Mutating an antibody Fv against a DUF982 domain-containing protein

The starting design is an antibody Fv that sits across a largely hydrophobic patch of helices and loops on its target, a DUF982 domain-containing protein. Every structure and binding outcome described here is computed, and none has been measured.

Target sequence: MPINQLLKGCERTPEEIELLNKAFDNALHLLGVLDRDDPLCRMVARDVIDICAAGTNDPRKIAKIAVERMGLR

Starting design: VH: QVQLVQSGAEVKKPGASVKVSCKASGYTLTRHGINWMRQAPGQGLEWMGWISPRADLITYADKFQGRVTFTLDTSISTAYMELSRLRSDDTAVYYCARIGLATYLALAYWGQGTLVTVSS VL: DVVMTQSPLSLPVTLGQPASISCRSSQSLLKSGGYSLLHWYLQKPGQSPQLLIYLVSNRFSGVPDRFSGSGSGTDFTLKISRVEAEDVGVYYCMQHLQGPRTFGQGTKLEIK

The predicted pose of the binder on its target:
């Protein structure tokens, strides 16, 4: 789970982790990425975490922004 | 196995519209997005935009915003690009393309291209 | 828009000799995590573009090992160790750090 791997050793509530995983799953769905072992997944997970940290808390909005940051804007 | 087969060449007058089809086979259309590019004669490649799987998100490059529309017809596994208010500098080969598996969104599968000629 | 500048634009090469194509971006293509969002395509005469190298240095399936890519940030290079007749065509670099996705102008490789 790329979100959980990138947050290893960081304190986050279960609710925050769930939000980030929902946003991550939505972003992969929008991108059409099927394989969770795809190295692209770590790029997307990092963006999801950073977008959430910048103040966006809606998983669908986070996913859209993450997709746009992959040059799809 | 994965194939993108585009509609045939078109000749249009300025002010008209064109709708290019891109039929997908070897995979389920709703699992992967479709990118659209064009290439004017003797020129390089230009990205026009992208439509997500199931059309949940559609992005048009700013240059084409307001003139281009991307759609999907999942019942026939076909993506469409419609460009309106054509002008002579829209003469180009238009391509649809899809990402490859584990290719960091690189475009591994391309249609054969559709020549659209806009002439008076 | 991120501008991609290729050099040279025309590249005549003797069969069996090496070739090198440069691609420079107007801003860094480096994403957090150390990835540069840069790919290479080959368009053979009369054909659609085909993916050659993704993410700077990864050969796509079926691409011979005489093709290699390198670089980071703003400066990228595609190398062919020994040019063969089938390598003729126009080579494009492409970035997707920001929309719109942009291609270099192309480098036309010809056998002289």
């Amino acid at each position: 789970m790329p979100i959980n791997q990138l947050l290893k050793g960081c304190e986050r509530t279960p609710e925050e982790i769930e939000l980030l995983n929902k946003a991550f799953d939505n972003a992969l769905h929008l991108l059409g990425v099927l394989d969770r072992d795809d190295p692209l997944c770590r790029m997307v997970a990092r963006d999801v975490i950073d977008i959430c940290a910048a103040g966006t808390n809606d998983p669908r909005k986070i996913a859209k922004i993450a997709v746009e940051r992959m040059g799809l804007r | 196995q994965v194939q993108l087969v585009q509609s045939g060449a078109e000749v249009k007058k300025p002010g008209a519209s064109v709708k290019v089809s891109c039929k997908a086979s070897g995979y389920t259309l709703t699992r992967h997005g479709i990118n659209w590019m064009r290439q004017a004669p003797g020129q390089g490649l230009e990205w026009m935009g992208w439509i997500s799987p199931r059309a949940d998100l559609i992005t048009y490059a700013d240059k084409f915003q307001g003139r281009v529309t991307f759609t999907l017809d999942t019942s026939i596994s076909t993506a469409y690009m419609e460009l309106s208010r054509l002008r002579s500098d829209d003469t180009a080969v238009y391509y649809c393309a899809r990402i490859g598996l584990a290719t960091y969104l690189a475009l591994a599968y391309w249609g054969q291209g559709t020549l659209v000629t806009v002439s008076s | 828009d991120v501008v991609m500048t290729q050099s040279p634009l025309s590249l005549p090469v003797t069969l069996g000799q090496p070739a090198s194509i440069s691609c420079r971006s107007s801003q860094s293509l480096l994403k957090s995590g150390g990835y540069s969002l840069l790919h290479w395509y080959l368009q053979k005469p009369g054909q659609s573009p085909q993916l050659l190298i993704y993410l700077v240095s990864n050969r796509f399936s079926g691409v011979p090992d005489r093709f290699s890519g390198s670089g980071s940030g703003t400066d990228f290079t595609l190398k062919i160790s020994r040019v063969e007749a089938e390598d003729v065509g126009v080579y494009y670099c492409m970035q997707h750090l920001q929309g719109p996705r942009t291609f270099g102008q192309g480098t036309k490789l010809e056998i002289k």

Numbering runs sequentially along each chain. Heavy-chain Trp47, Trp50 and Thr59 gather around target Leu72, while CDR-H3 lies over target Leu31, Leu40 and Met70. The light chain covers target Met43, and light-chain Lys31 forms a salt bridge with target Asp47.

The first variant puts aspartate in place of heavy-chain Leu57, a CDR-H2 residue resting against target Leu30 and Lys64. It is predicted to bind much more weakly, so leucine stays. No reliable pose emerges, but a charge beside Leu30 plausibly costs more than pairing with the lysine could repay.

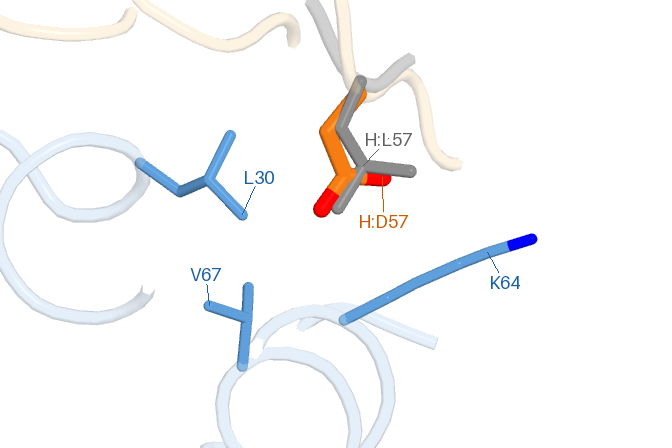
Aspartate (orange) in place of heavy-chain Leu57 (gray), overlaid on the earlier pose, with target Leu30, Lys64 and Val67 in blue. Here and below, any dashes link polar atoms that lie close in one sampled model; only those that persist from model to model count as bonds in the text.

In CDR-H3, glycine goes in place of heavy-chain Ala102, whose backbone hydrogen-bonds to target Asp38. Predicted binding is improved, and this becomes the working design. The bond persists, and light-chain Lys31 gains contact with target Met43. Losing the methyl group may let the loop settle more comfortably.

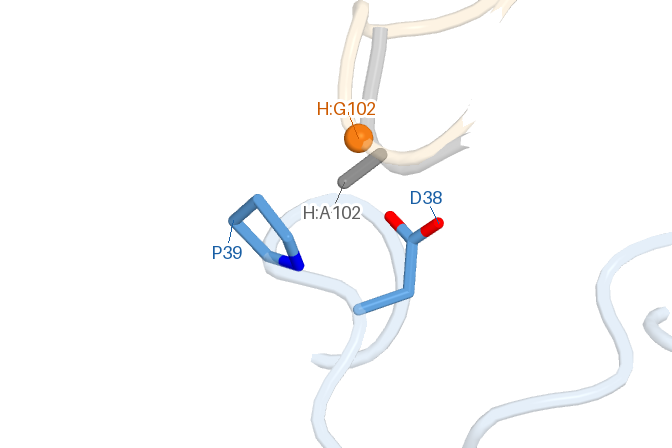
Glycine in place of heavy-chain Ala102, with target Asp38 and Pro39.

Next comes aspartate in place of light-chain Pro100, which grazes target Arg73 from CDR-L3. The mutation is computed to be strongly unfavorable and is dropped. The complex cannot be modelled with confidence; proline's hold on the loop shape may matter more than a possible salt bridge.

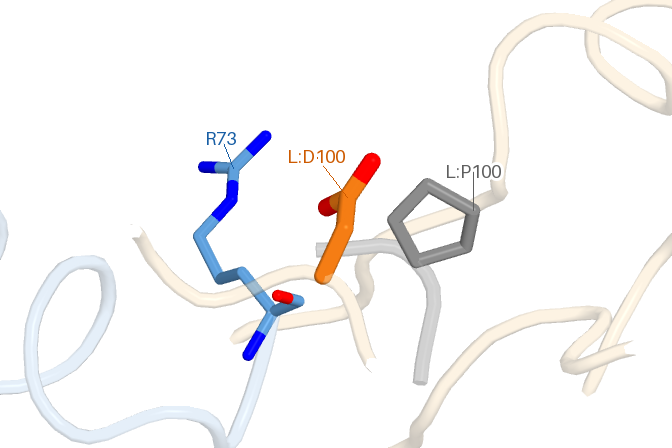
Aspartate in place of light-chain Pro100, with target Arg73.

One position earlier, proline goes in place of light-chain Gly99, which brushes target Gly71 and Arg73. Predicted binding is sharply reduced, and glycine is kept. The pose is uncertain, but the loop may need backbone angles that proline cannot adopt.

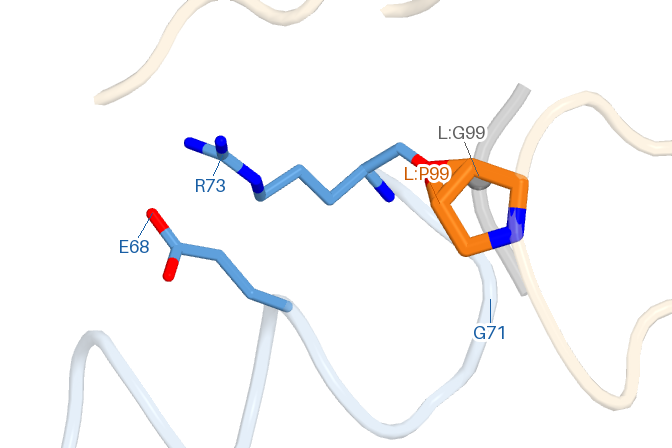
Proline in place of light-chain Gly99, with target Glu68, Gly71 and Arg73.

Heavy-chain Leu105, in CDR-H3, nestles among target Leu31, Leu40 and Met70. Phenylalanine in its place is predicted to diminish binding greatly and is set aside. No dependable pose results. The rigid ring is probably too bulky for this hydrophobic hollow.

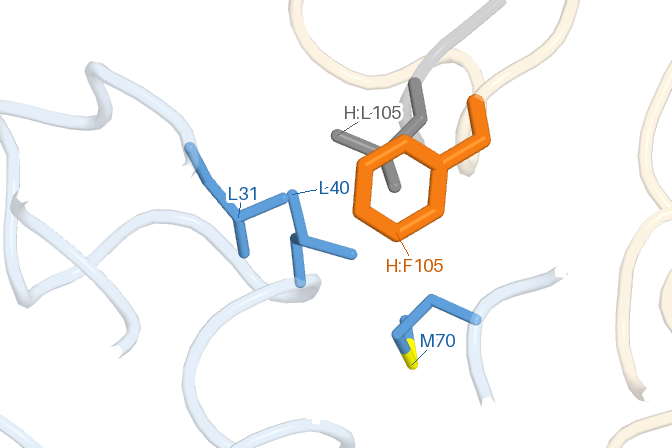
Phenylalanine in place of heavy-chain Leu105, with target Leu31, Leu40 and Met70.

Another variant has lysine in place of light-chain Arg101, a CDR-L3 residue in faint contact with target Met70, Gly71 and Leu72. It is predicted to bind far more weakly, so arginine remains. There is no trustworthy pose to inspect, but since the charge is preserved, arginine's shape or hydrogen bonding may be what counts.

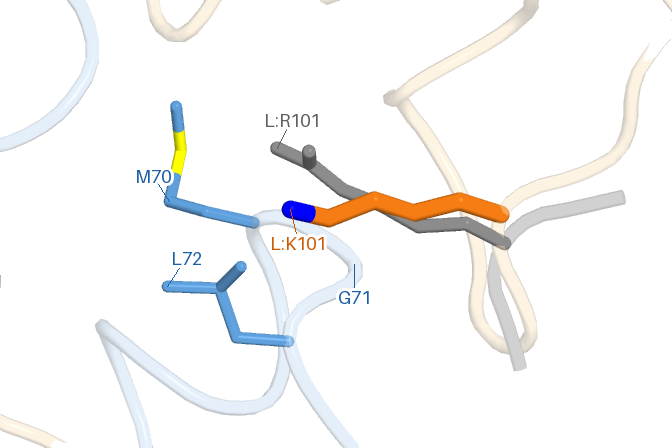
Lysine in place of light-chain Arg101, with target Met70, Gly71 and Leu72.

At the base of CDR-H3, threonine goes in place of heavy-chain Ile99, which only just reaches target Leu31. This is computed to be favorable and joins the working design. Threonine makes no lasting target contact, yet the interface shifts. Heavy-chain Pro53 meets target Leu31, heavy-chain Asp56 hydrogen-bonds to target His29, and light-chain Leu97 gains a backbone bond with target Gly71. Heavy-chain His32 and Gly102 lose their bonds to target Gly32 and Asp38, and heavy-chain Leu105 leaves target Leu31. The benefit seems indirect, perhaps from the smaller side chain reseating the loops.

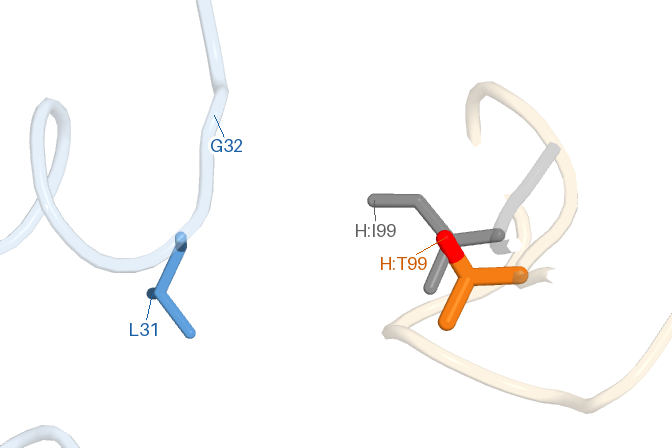
Threonine in place of heavy-chain Ile99, with target Leu31 and Gly32.

Two mutations now come together: phenylalanine in place of heavy-chain Tyr104, which lies against target Pro39, Leu40 and Met43 from CDR-H3, and asparagine in place of light-chain Gln98, which skims target Gly71 from CDR-L3. Predicted binding is greatly reduced, and neither is kept. Without a reliable pose, contacts cannot explain the cost of this conservative pair.

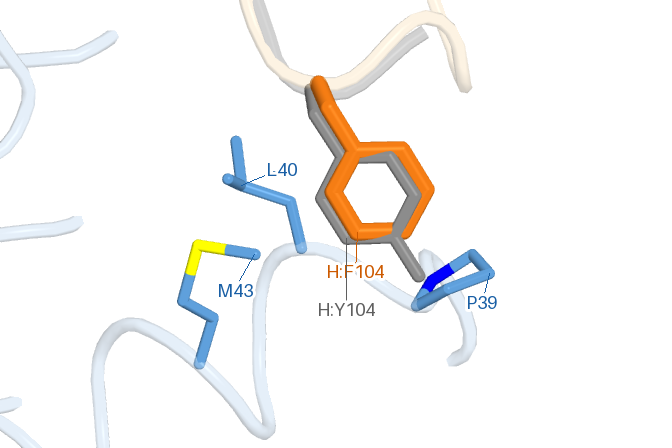
Phenylalanine in place of heavy-chain Tyr104, with target Pro39, Leu40 and Met43.

Glycine in place of the same heavy-chain Tyr104 is then paired with methionine in place of light-chain Leu37, a CDR-L1 contact of target Met43. The pair is computed to be highly unfavorable and is discarded. Methionine still meets Met43, while glycine merely grazes target Asp38 and Leu40. Elsewhere, some CDR-H3 contacts return, but light-chain Leu97 and Arg101 lose hydrogen bonds to the target backbone. These mixed changes single out neither mutation.

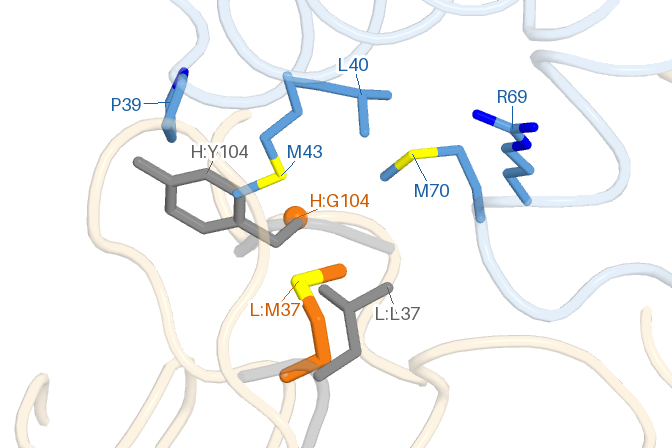
Glycine in place of heavy-chain Tyr104 and methionine in place of light-chain Leu37, with target Pro39, Leu40, Met43, Arg69 and Met70.

The next variant carries valine in place of heavy-chain Leu57, now resting on target Val67, and lysine in place of light-chain Leu97, whose backbone bonds to target Gly71. It is predicted to bind much more weakly, leaving the working design as it was. Valine contacts target Leu30 instead, lysine only brushes target Arg69 and Gly71, and light-chain Arg101 loses its hold on target residues 70 to 72. A positive charge near Arg69 or valine's shorter reach could be responsible.

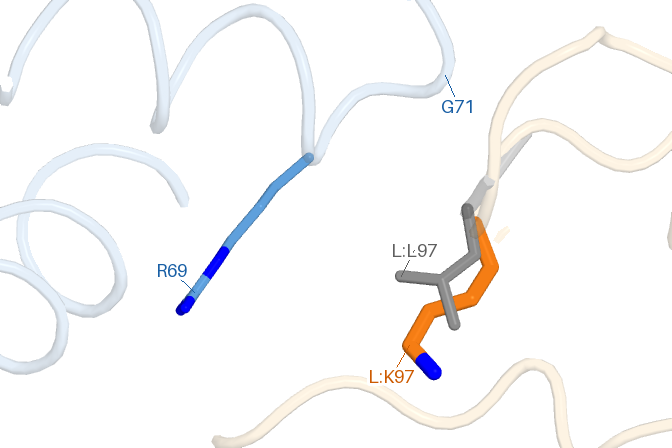
Lysine in place of light-chain Leu97, with target Arg69 and Gly71.

In CDR-H2, proline goes in place of heavy-chain Arg54, which leans on target His29. This is predicted to diminish binding severely, and arginine is retained. The pose is unresolved; a second proline directly after heavy-chain Pro53 may distort the loop.

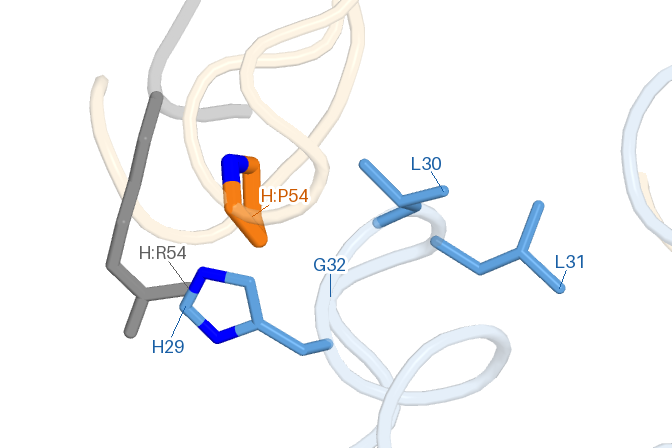
Proline in place of heavy-chain Arg54, overlaid on the earlier pose, with target His29, Leu30, Leu31 and Gly32.

Aspartate in place of light-chain Ser32 comes with tryptophan in place of light-chain His96. The CDR-L1 serine touches target Arg46 and hydrogen-bonds to target Asp50, and the CDR-L3 histidine shares a backbone bond with target Gly71. Predicted binding is steeply reduced, so both are dropped. No convincing pose is found. Repulsion from Asp50 and crowding by the indole ring are both possible causes.

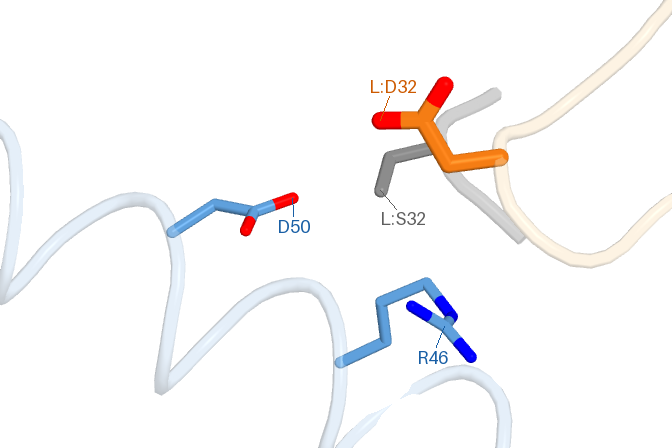
Aspartate in place of light-chain Ser32, with target Arg46 and Asp50.

Glycine again goes in place of heavy-chain Tyr104, over target Pro39, Leu40 and Met43, this time with isoleucine in place of light-chain Leu97, a backbone partner of target Gly71. The variant is predicted to bind more tightly and becomes the working design. Glycine only grazes target Leu40, and isoleucine trades the backbone bond for faint contact with target Arg69. Heavy-chain Gly102 and Leu105 regain target Asp38 and Leu31, and light-chain Tyr35 reaches target Pro39, although heavy-chain Arg31 and light-chain Arg101 lose contacts. The earlier Gly104 variant showed the same gains, so the difference probably lies in having isoleucine at light-chain 97 or keeping light-chain Leu37.

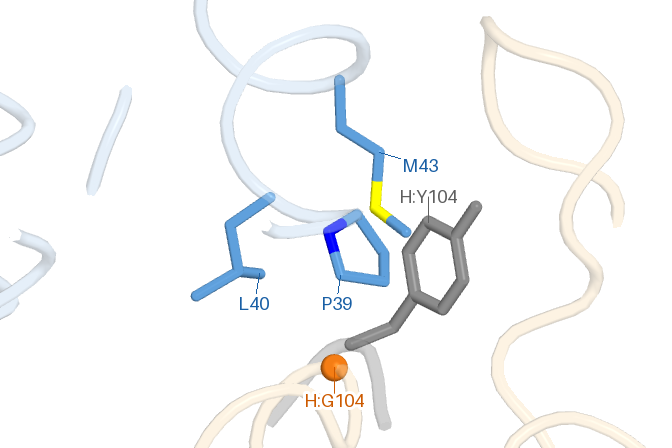
Glycine in place of heavy-chain Tyr104, with target Pro39, Leu40 and Met43.

Asparagine in place of light-chain Gln98, at the edge of target Gly71, is now tried alone. Predicted binding is essentially unchanged, and glutamine stays. Asparagine makes the same slight contact. This hints that heavy-chain Phe104 drove the earlier pair's loss, though the surrounding design has since changed.

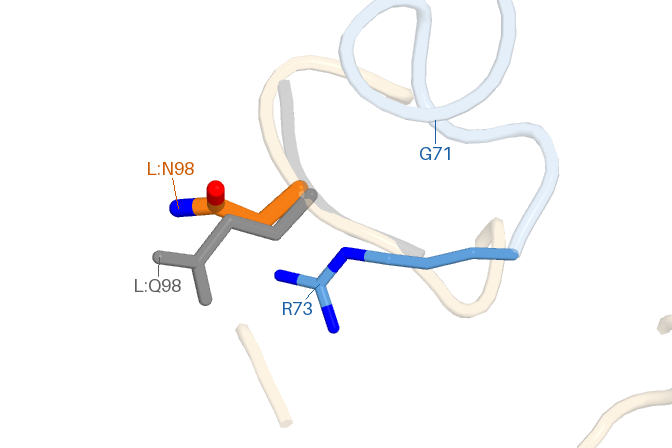
Asparagine in place of light-chain Gln98, with target Gly71 and Arg73.

Asparagine in place of heavy-chain Thr59 is combined with threonine in place of heavy-chain Leu101. Thr59, in CDR-H2, touches target Leu72 and Arg73 and bonds to the Leu72 backbone; Leu101, in CDR-H3, has no consistent target contact. The pair is predicted to boost binding and is carried forward. Asparagine keeps those contacts and adds a hydrogen bond to target Glu68, heavy-chain Leu105 reaches target Leu72, and heavy-chain Thr101 still finds no steady partner. The added bond is a plausible cause, but neither mutation is tested alone.

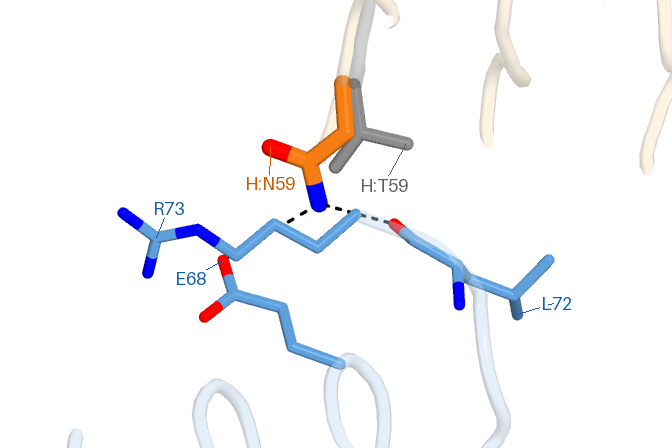
Asparagine in place of heavy-chain Thr59, with target Glu68, Leu72 and Arg73.

This working design is the best of the series and is predicted to bind far more tightly than the start. It carries heavy-chain Asn59, Thr99, Thr101, Gly102 and Gly104, along with light-chain Ile97.

Final design: VH: QVQLVQSGAEVKKPGASVKVSCKASGYTLTRHGINWMRQAPGQGLEWMGWISPRADLINYADKFQGRVTFTLDTSISTAYMELSRLRSDDTAVYYCARTGTGTGLALAYWGQGTLVTVSS VL: DVVMTQSPLSLPVTLGQPASISCRSSQSLLKSGGYSLLHWYLQKPGQSPQLLIYLVSNRFSGVPDRFSGSGSGTDFTLKISRVEAEDVGVYYCMQHIQGPRTFGQGTKLEIK

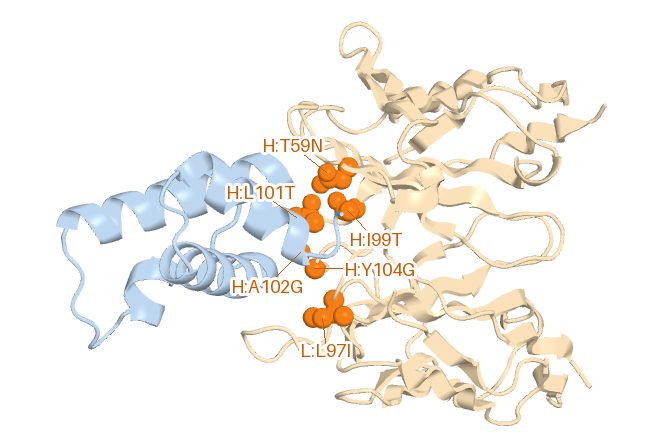
The final complex, with the target pale blue, the binder pale orange and the side chains that differ from the start as orange spheres.

Against this target, the predictions favor closely fitted hydrophobic contacts: heavy-chain Trp47 and Trp50 around target Leu72, leucine at heavy-chain 57 against target Leu30 and Val67, leucine at heavy-chain 105 among target Leu31, Leu40 and Met70, and light-chain Tyr35 and Leu37 over target Met43. Polar partners border this core, with light-chain Lys31 at target Asp47, heavy-chain Asn59 at target Glu68, and light-chain His96 along the backbone of target Met70 and Gly71.

They also favor small CDR-H3 residues, namely threonine at heavy-chain 99, glycine at 102 and, when accompanied by light-chain Ile97, glycine at 104. They disfavor aspartate at heavy-chain 57, phenylalanine at heavy-chain 105 and proline at heavy-chain 54. Light-chain Gly99, Pro100 and Arg101 appear best left alone, since each replacement tried carries a large predicted cost despite their slight contact with the target.